The target was the cAMP-activated global transcriptional regulator CRP, from unclassified bacteria.

Target sequence: MTTKEVFEKVPLFSDLTGNELEALSKASTYKKYDKDEIIIHKQDEGDSFFSIVSGRVKVVLADDEGKEFIVGILQSQEFFGELSLIDGEPRSATVVAIEPTEVVTLGREDFIKQFTSHPDIAIKVLRVLGRRLRNANESMESLVFLDVCGRLARILLDMAREDGISSAEGIEIKVTHKRTELASLVGTTRETLTRALKTLEMMGYINIKKNSFIIKSADGLKSRVY

Starting nanobody, numbered sequentially along the chain: QVQLVESGGGLVQAGGSLRLSCAASGYTYSNYVYGWFRQAPGKEREGVAAMESDDSSTLYADSVKGRFTISRDKGKNTVYLQMDSLKPEDTATYYCAAMPVTDDDDDEFHWGQGTQVTVSS

All structures and binding outcomes here were computed, with each verdict drawn from a predicted interface rather than a measurement.

The first mutant combined G35V in the nanobody's CDR1 with A97Q in its CDR3. G35 had grazed target M202, and A97 had packed against it. The mutant was a far poorer predicted binder than the starting design, which remained the incumbent. No reliable pose emerged, perhaps because one or both larger side chains crowded the methionine.

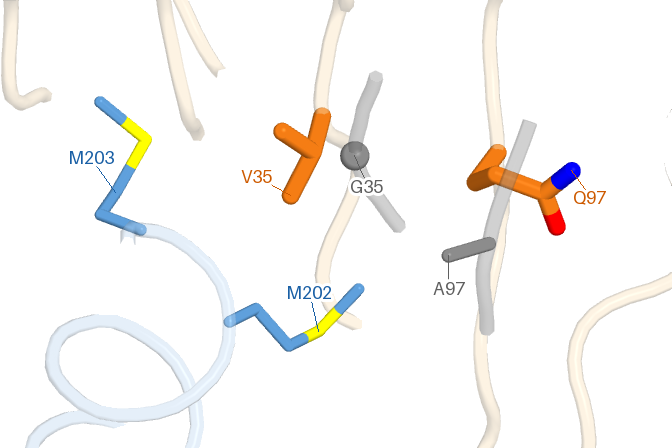
G35V and A97Q near target M202 and M203, with old side chains in gray, new ones in orange and target residues in blue. Here and below, any dashes link polar atoms that lie close in one sampled model; only those that persist from model to model count as bonds in the text.

Mutant 2 carried A50W in CDR2 and D105Y in CDR3. A50 had rested against target M202 and M203, while D105 had formed a salt bridge with target R179 and touched I208. A far poorer predicted binder resulted, and it could not be placed with confidence. Tryptophan may have been too bulky beside the methionines, although the loss of the D105 charge could also have contributed.

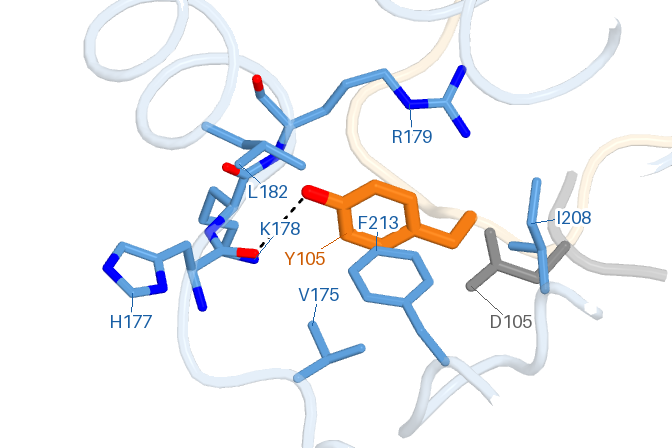
D105Y with target residues including K178, R179 and I208.

Mutant 3 made the CDR2 mutations E52Y and S57A. E52 had packed against target R195 and formed a salt bridge with it, whereas S57 had no stable contact. This was a better predicted binder and became the incumbent, carrying both mutations forward. Y52 hydrogen-bonded to R195 and packed against it, while A57 stayed clear of the target. Tyrosine can offer arginine both a broad ring and a polar partner, which may explain the gain, but neither mutation was tested alone.

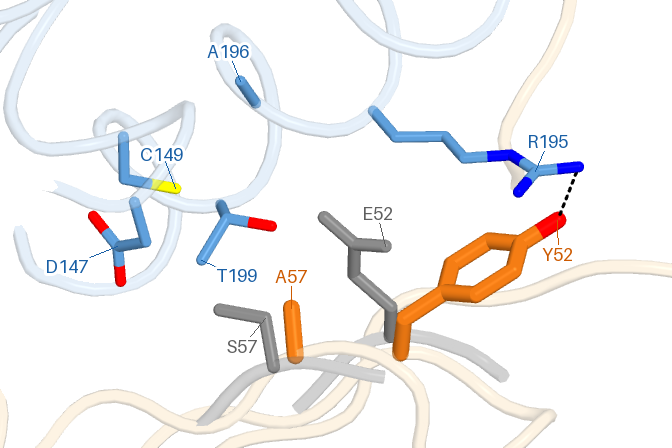
E52Y and S57A with target residues including R195, A196 and T199.

In mutant 4, A97V and D107L altered CDR3. A97 had packed against target M202, and D107 had lain near the similarly charged target E201. The pair gave a much poorer predicted binder. V97 still met M202, and L107 made no lasting contact. Removing a possible repulsion might have been expected to help, so the contacts did not explain the decline.

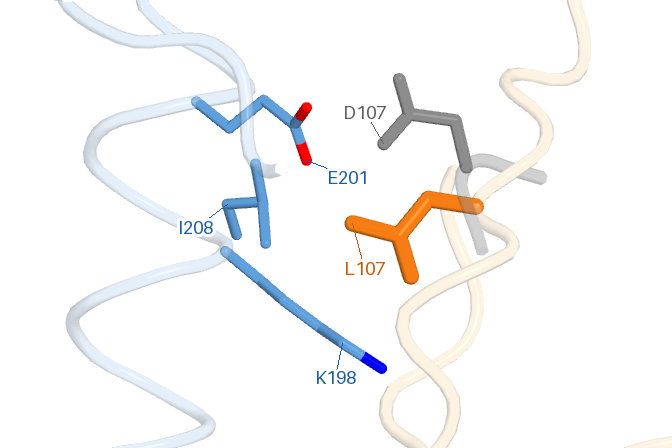
D107L with target K198, E201 and I208.

Mutant 5 paired A50S with D105E, replacing the alanine against target M202 and M203 and the aspartate that engaged target R179 and I208. It was a poorer predicted binder than the incumbent. S50 kept the methionine contacts, but E105 lay against target K209 and K210 without the salt bridge. Either that rearrangement or a hydroxyl on a hydrophobic surface could have been responsible.

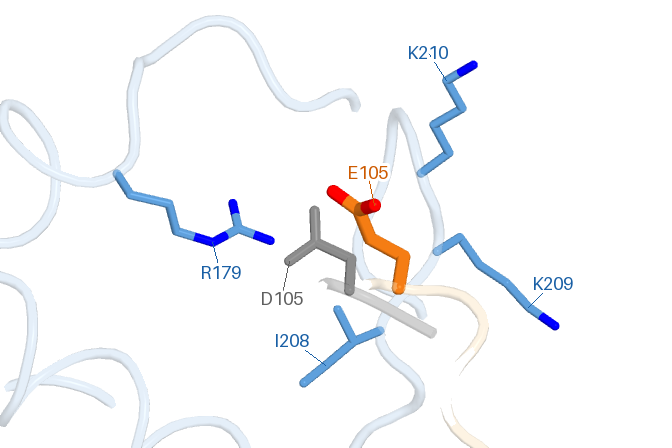
D105E with target R179, I208, K209 and K210.

V33S in CDR1 and L59F in CDR2 made up mutant 6. V33 had contacted target M202, and L59 had nestled against target T199, M203 and R224. The mutant proved a far poorer predicted binder, with no dependable pose. Serine offers less nonpolar surface than valine, and a rigid ring may not have fitted where leucine did.

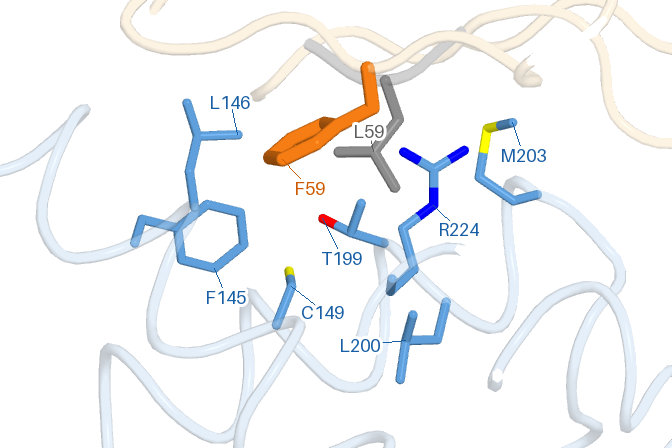
L59F with target residues including T199, M203 and R224.

Mutant 7 introduced P100Y and D103E into CDR3. P100 had only brushed target K198, while D103 had formed a salt bridge with target R190. The result was a poorer predicted binder. Y100 found no stable partner, and E103 kept the salt bridge and packed against R190, but the nanobody's D105 lost target R179 and I208. Replacing the proline or lengthening the acid may have reshaped the loop.

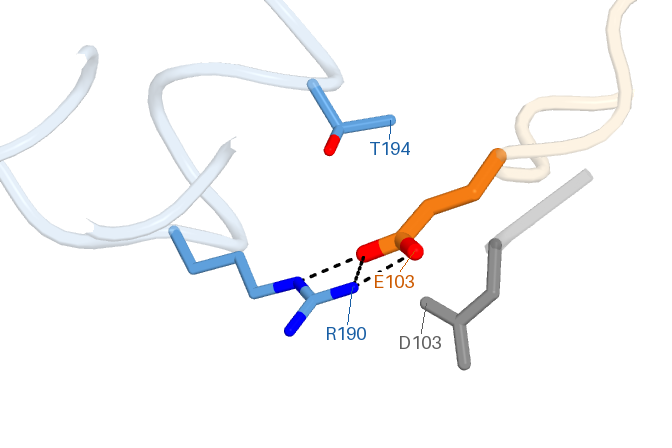
D103E with target R190 and T194.

In mutant 8, G35F replaced the glycine at the edge of target M202, and D103N neutralized the partner of target R190. This too was a far poorer predicted binder, and its placement was uncertain. As with G35V, crowding was plausible, but asparagine also could not have kept the salt bridge.

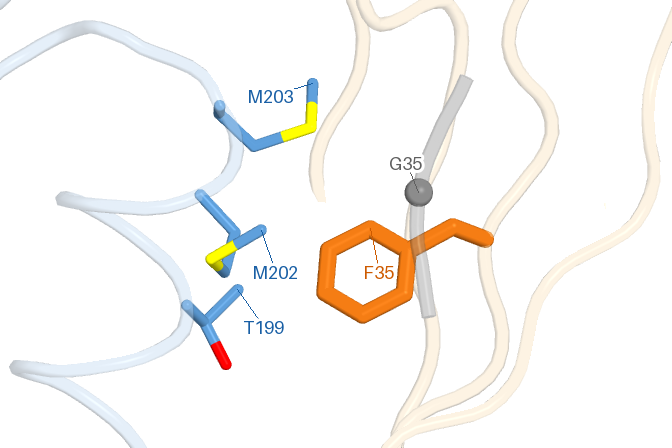
G35F with target T199, M202 and M203.

Mutant 9 joined L59A to the CDR3 mutation T102Q. L59 had packed against target T199, M203 and R224, whereas T102 had only skimmed target T194 and K198. Together they made a much poorer predicted binder that lacked a credible pose. Trimming the leucine was the likelier cause, since it had the closer contacts.

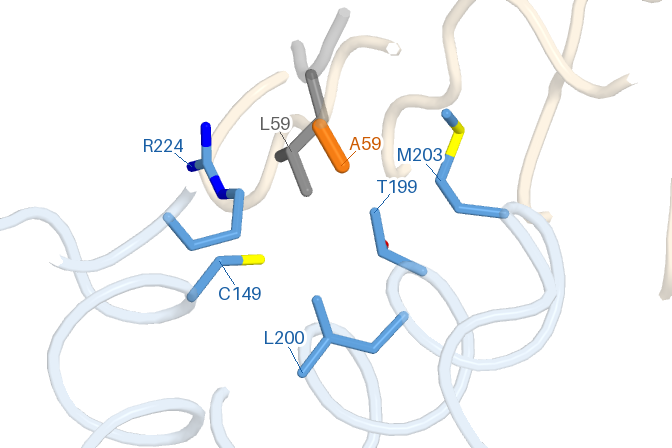
L59A with target residues including T199, M203 and R224.

Mutant 10 carried V33N, at a contact with target M202, and D54E, at a CDR2 position with no consistent partner. It was a far poorer predicted binder, again without a reliable pose. Like serine, polar asparagine was probably an unsuitable neighbor for the methionine.

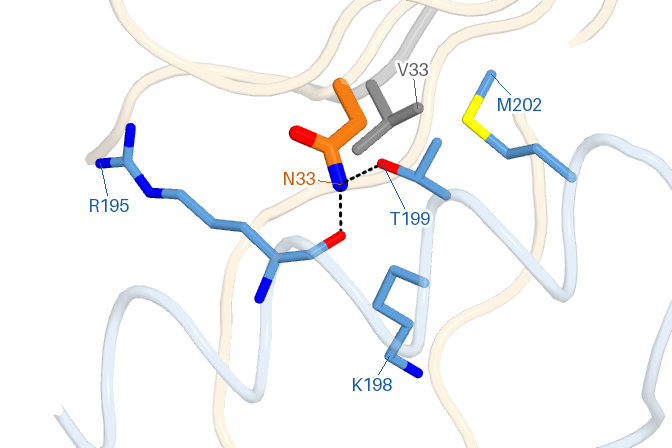
V33N with target R195, K198, T199 and M202.

Mutant 11 enlarged aromatic residues through Y34W in CDR1 and F109W in CDR3. Y34 had made slight contact with target M202, and F109 had packed against it and E201. A much poorer predicted binder emerged, with no trustworthy placement. The larger rings may have disturbed the packing around M202 or within the nanobody.

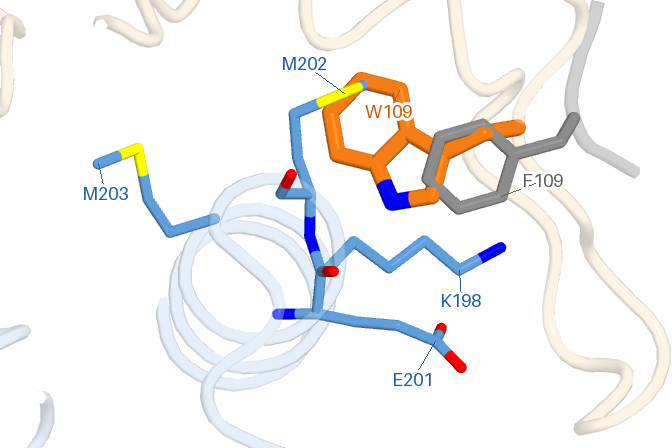
F109W with target K198, E201, M202 and M203, the mutant superimposed on the incumbent's pose.

Y52R and P100W were combined in mutant 12. Y52 had hydrogen-bonded to target R195 and packed against it, and P100 had grazed target K198. The mutant was a far poorer predicted binder and had no convincing pose. Arginine would have faced a like charge at R195, unlike glutamate or tyrosine, though losing the proline may also have mattered.

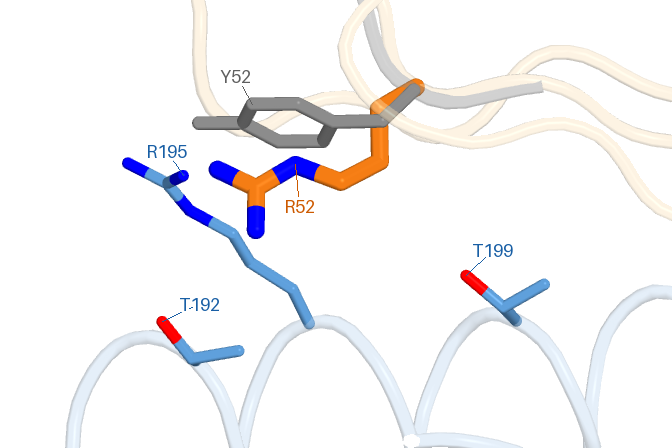
Y52R with target T192, R195 and T199, the mutant superimposed on the incumbent's pose.

Mutant 13 brought D55I and T58A to CDR2, where neither original residue had held a stable target contact. It was a better predicted binder and took over as the incumbent, so both mutations were retained. I55 packed against target E141, S142 and F145, while A58 just reached target L146. The nanobody's S56 and the backbone of A57 also gained hydrogen bonds to target S142, against which A57 now packed. Exchanging an acid for a hydrophobic side chain near E141 and F145 probably let the loop settle onto this helix, although T58A may have helped.

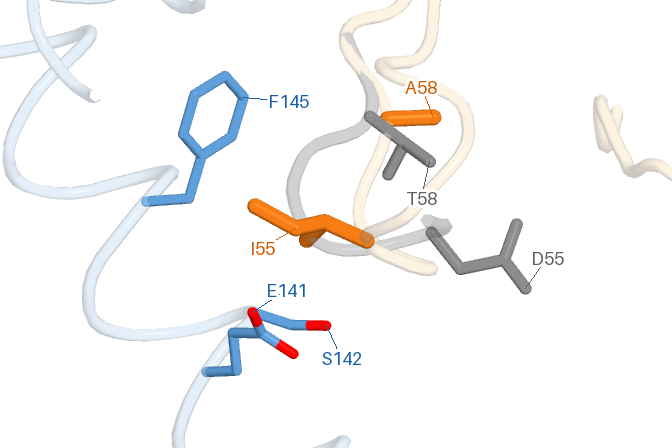
D55I and T58A with target E141, S142 and F145, the earlier binder superimposed on the mutant's pose.

Mutant 14 changed CDR3 with V101Y and D107K. V101 had packed against target T194, R195 and K198, while D107 had no stable contact in the new incumbent. The combination was a far poorer predicted binder. K107 did gain a salt bridge with target E201 and a hydrogen bond to the I208 backbone, and the nanobody's A57 and L59 reached target F145 and L146, respectively. However, Y101 kept only T194 and R195, and the nanobody lost the F37 contact with target M203, the Y52 hydrogen bond to R195 and the I55 contact with S142. These losses apparently outweighed the gains.

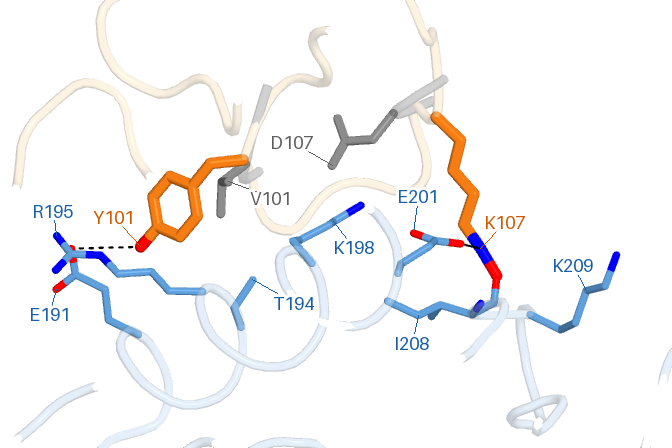
V101Y and D107K with target residues including T194, R195, K198, E201 and I208.

In mutant 15, V33S accompanied A98F in CDR3. V33 had packed against target K198, T199 and M202, and A98 had barely reached M202. This yielded a much poorer predicted binder. S33 only skimmed the valine's partners, and F98 added no real packing. The nanobody's L59 gained target L146, but V101 lost target T194 and R195, suggesting a looser fit along that helix.

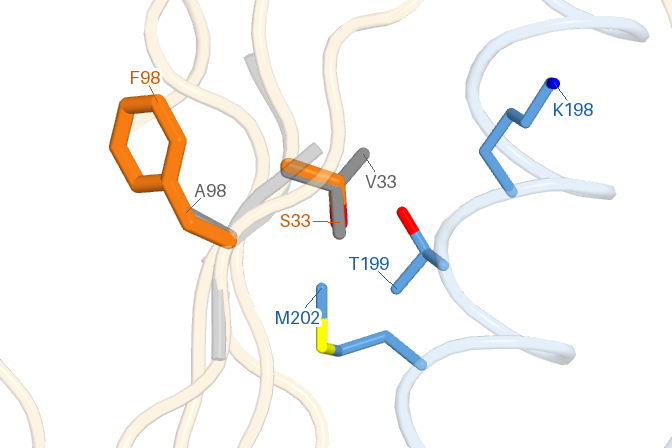
V33S and A98F with target K198, T199 and M202.

Mutant 16 paired V33P with S56H, replacing the valine against target K198, T199 and M202 and the CDR2 serine hydrogen-bonded to target S142. It was a far poorer predicted binder. The pose shifted, leaving P33 against target R195 and H56 without a stable partner. Although the nanobody's D105 gained a salt bridge with target R190, F37 lost target M203 and I55 lost E141 and S142. Disturbing both anchoring sites probably displaced the nanobody.

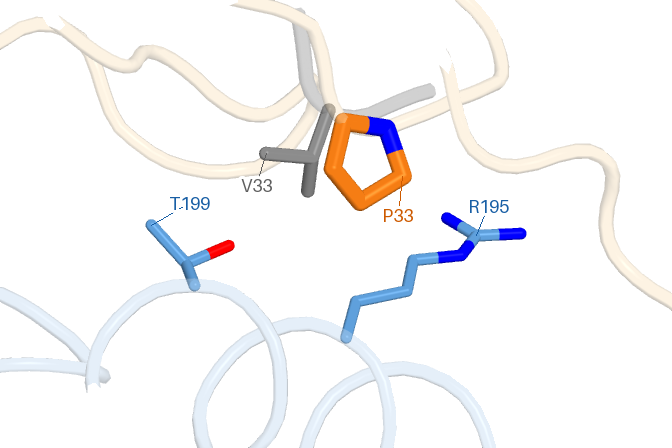
V33P with target R195 and T199, the earlier binder superimposed on the mutant's pose.

Mutant 17 combined L59A with D107N. L59 had packed against target T199, M203 and R224, and D107 had lacked a stable partner. The outcome was a far poorer predicted binder. A59 retained only M203, and N107 brushed target E201 and I208. The nanobody's Y52 traded its original R195 hydrogen bond for bonds to the R195 backbone and target T199, and reached F145. Meanwhile, V33 lost target K198 and I55 lost S142. The leucine may have braced CDR2, but every D107 substitution had also accompanied a large decline.

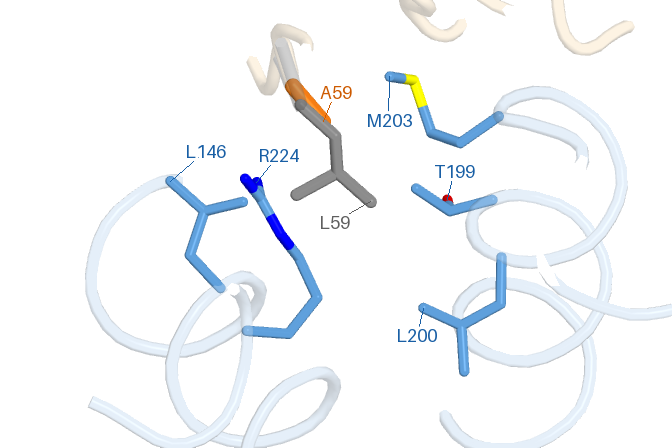
L59A with target residues including T199, M203 and R224.

The best design overall was mutant 13, carrying E52Y, S57A, D55I and T58A. It was a far better predicted binder than the starting nanobody, although confidence in its interface was only moderate.

Final sequence: QVQLVESGGGLVQAGGSLRLSCAASGYTYSNYVYGWFRQAPGKEREGVAAMYSDISAALYADSVKGRFTISRDKGKNTVYLQMDSLKPEDTATYYCAAMPVTDDDDDEFHWGQGTQVTVSS

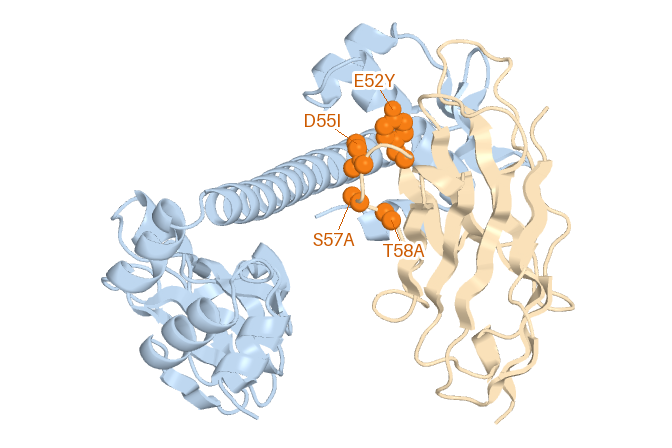
The final complex, with the target in pale blue, the nanobody in pale orange and side chains that differ from the start as orange spheres.

Because mutations always came in pairs, preferences at single positions remained inferences. The predictions favored a close nonpolar fit around target M202 and M203, supplied by the nanobody's V33, F37, A50, L59, A97, M99 and F109. That fit appeared to need glycine at 35, alanine at 50 and 97, and medium aliphatic side chains at 33 and 59. Along the same target helix, tyrosine at nanobody position 52 suited R195, and valine at 101 suited T194, R195 and K198.

The predictions also favored extending CDR2 onto target E141, S142, F145 and L146, with a hydrophobic residue at 55 and small residues at 56 to 58. At the margins, the nanobody's D103 and D62 formed salt bridges with target R190 and R224, respectively. The changes to avoid were added bulk or polarity beside the methionines, a positive charge facing R195, and replacement of the nanobody's P100 or D107. A new salt bridge did not rescue a design that had lost established packing.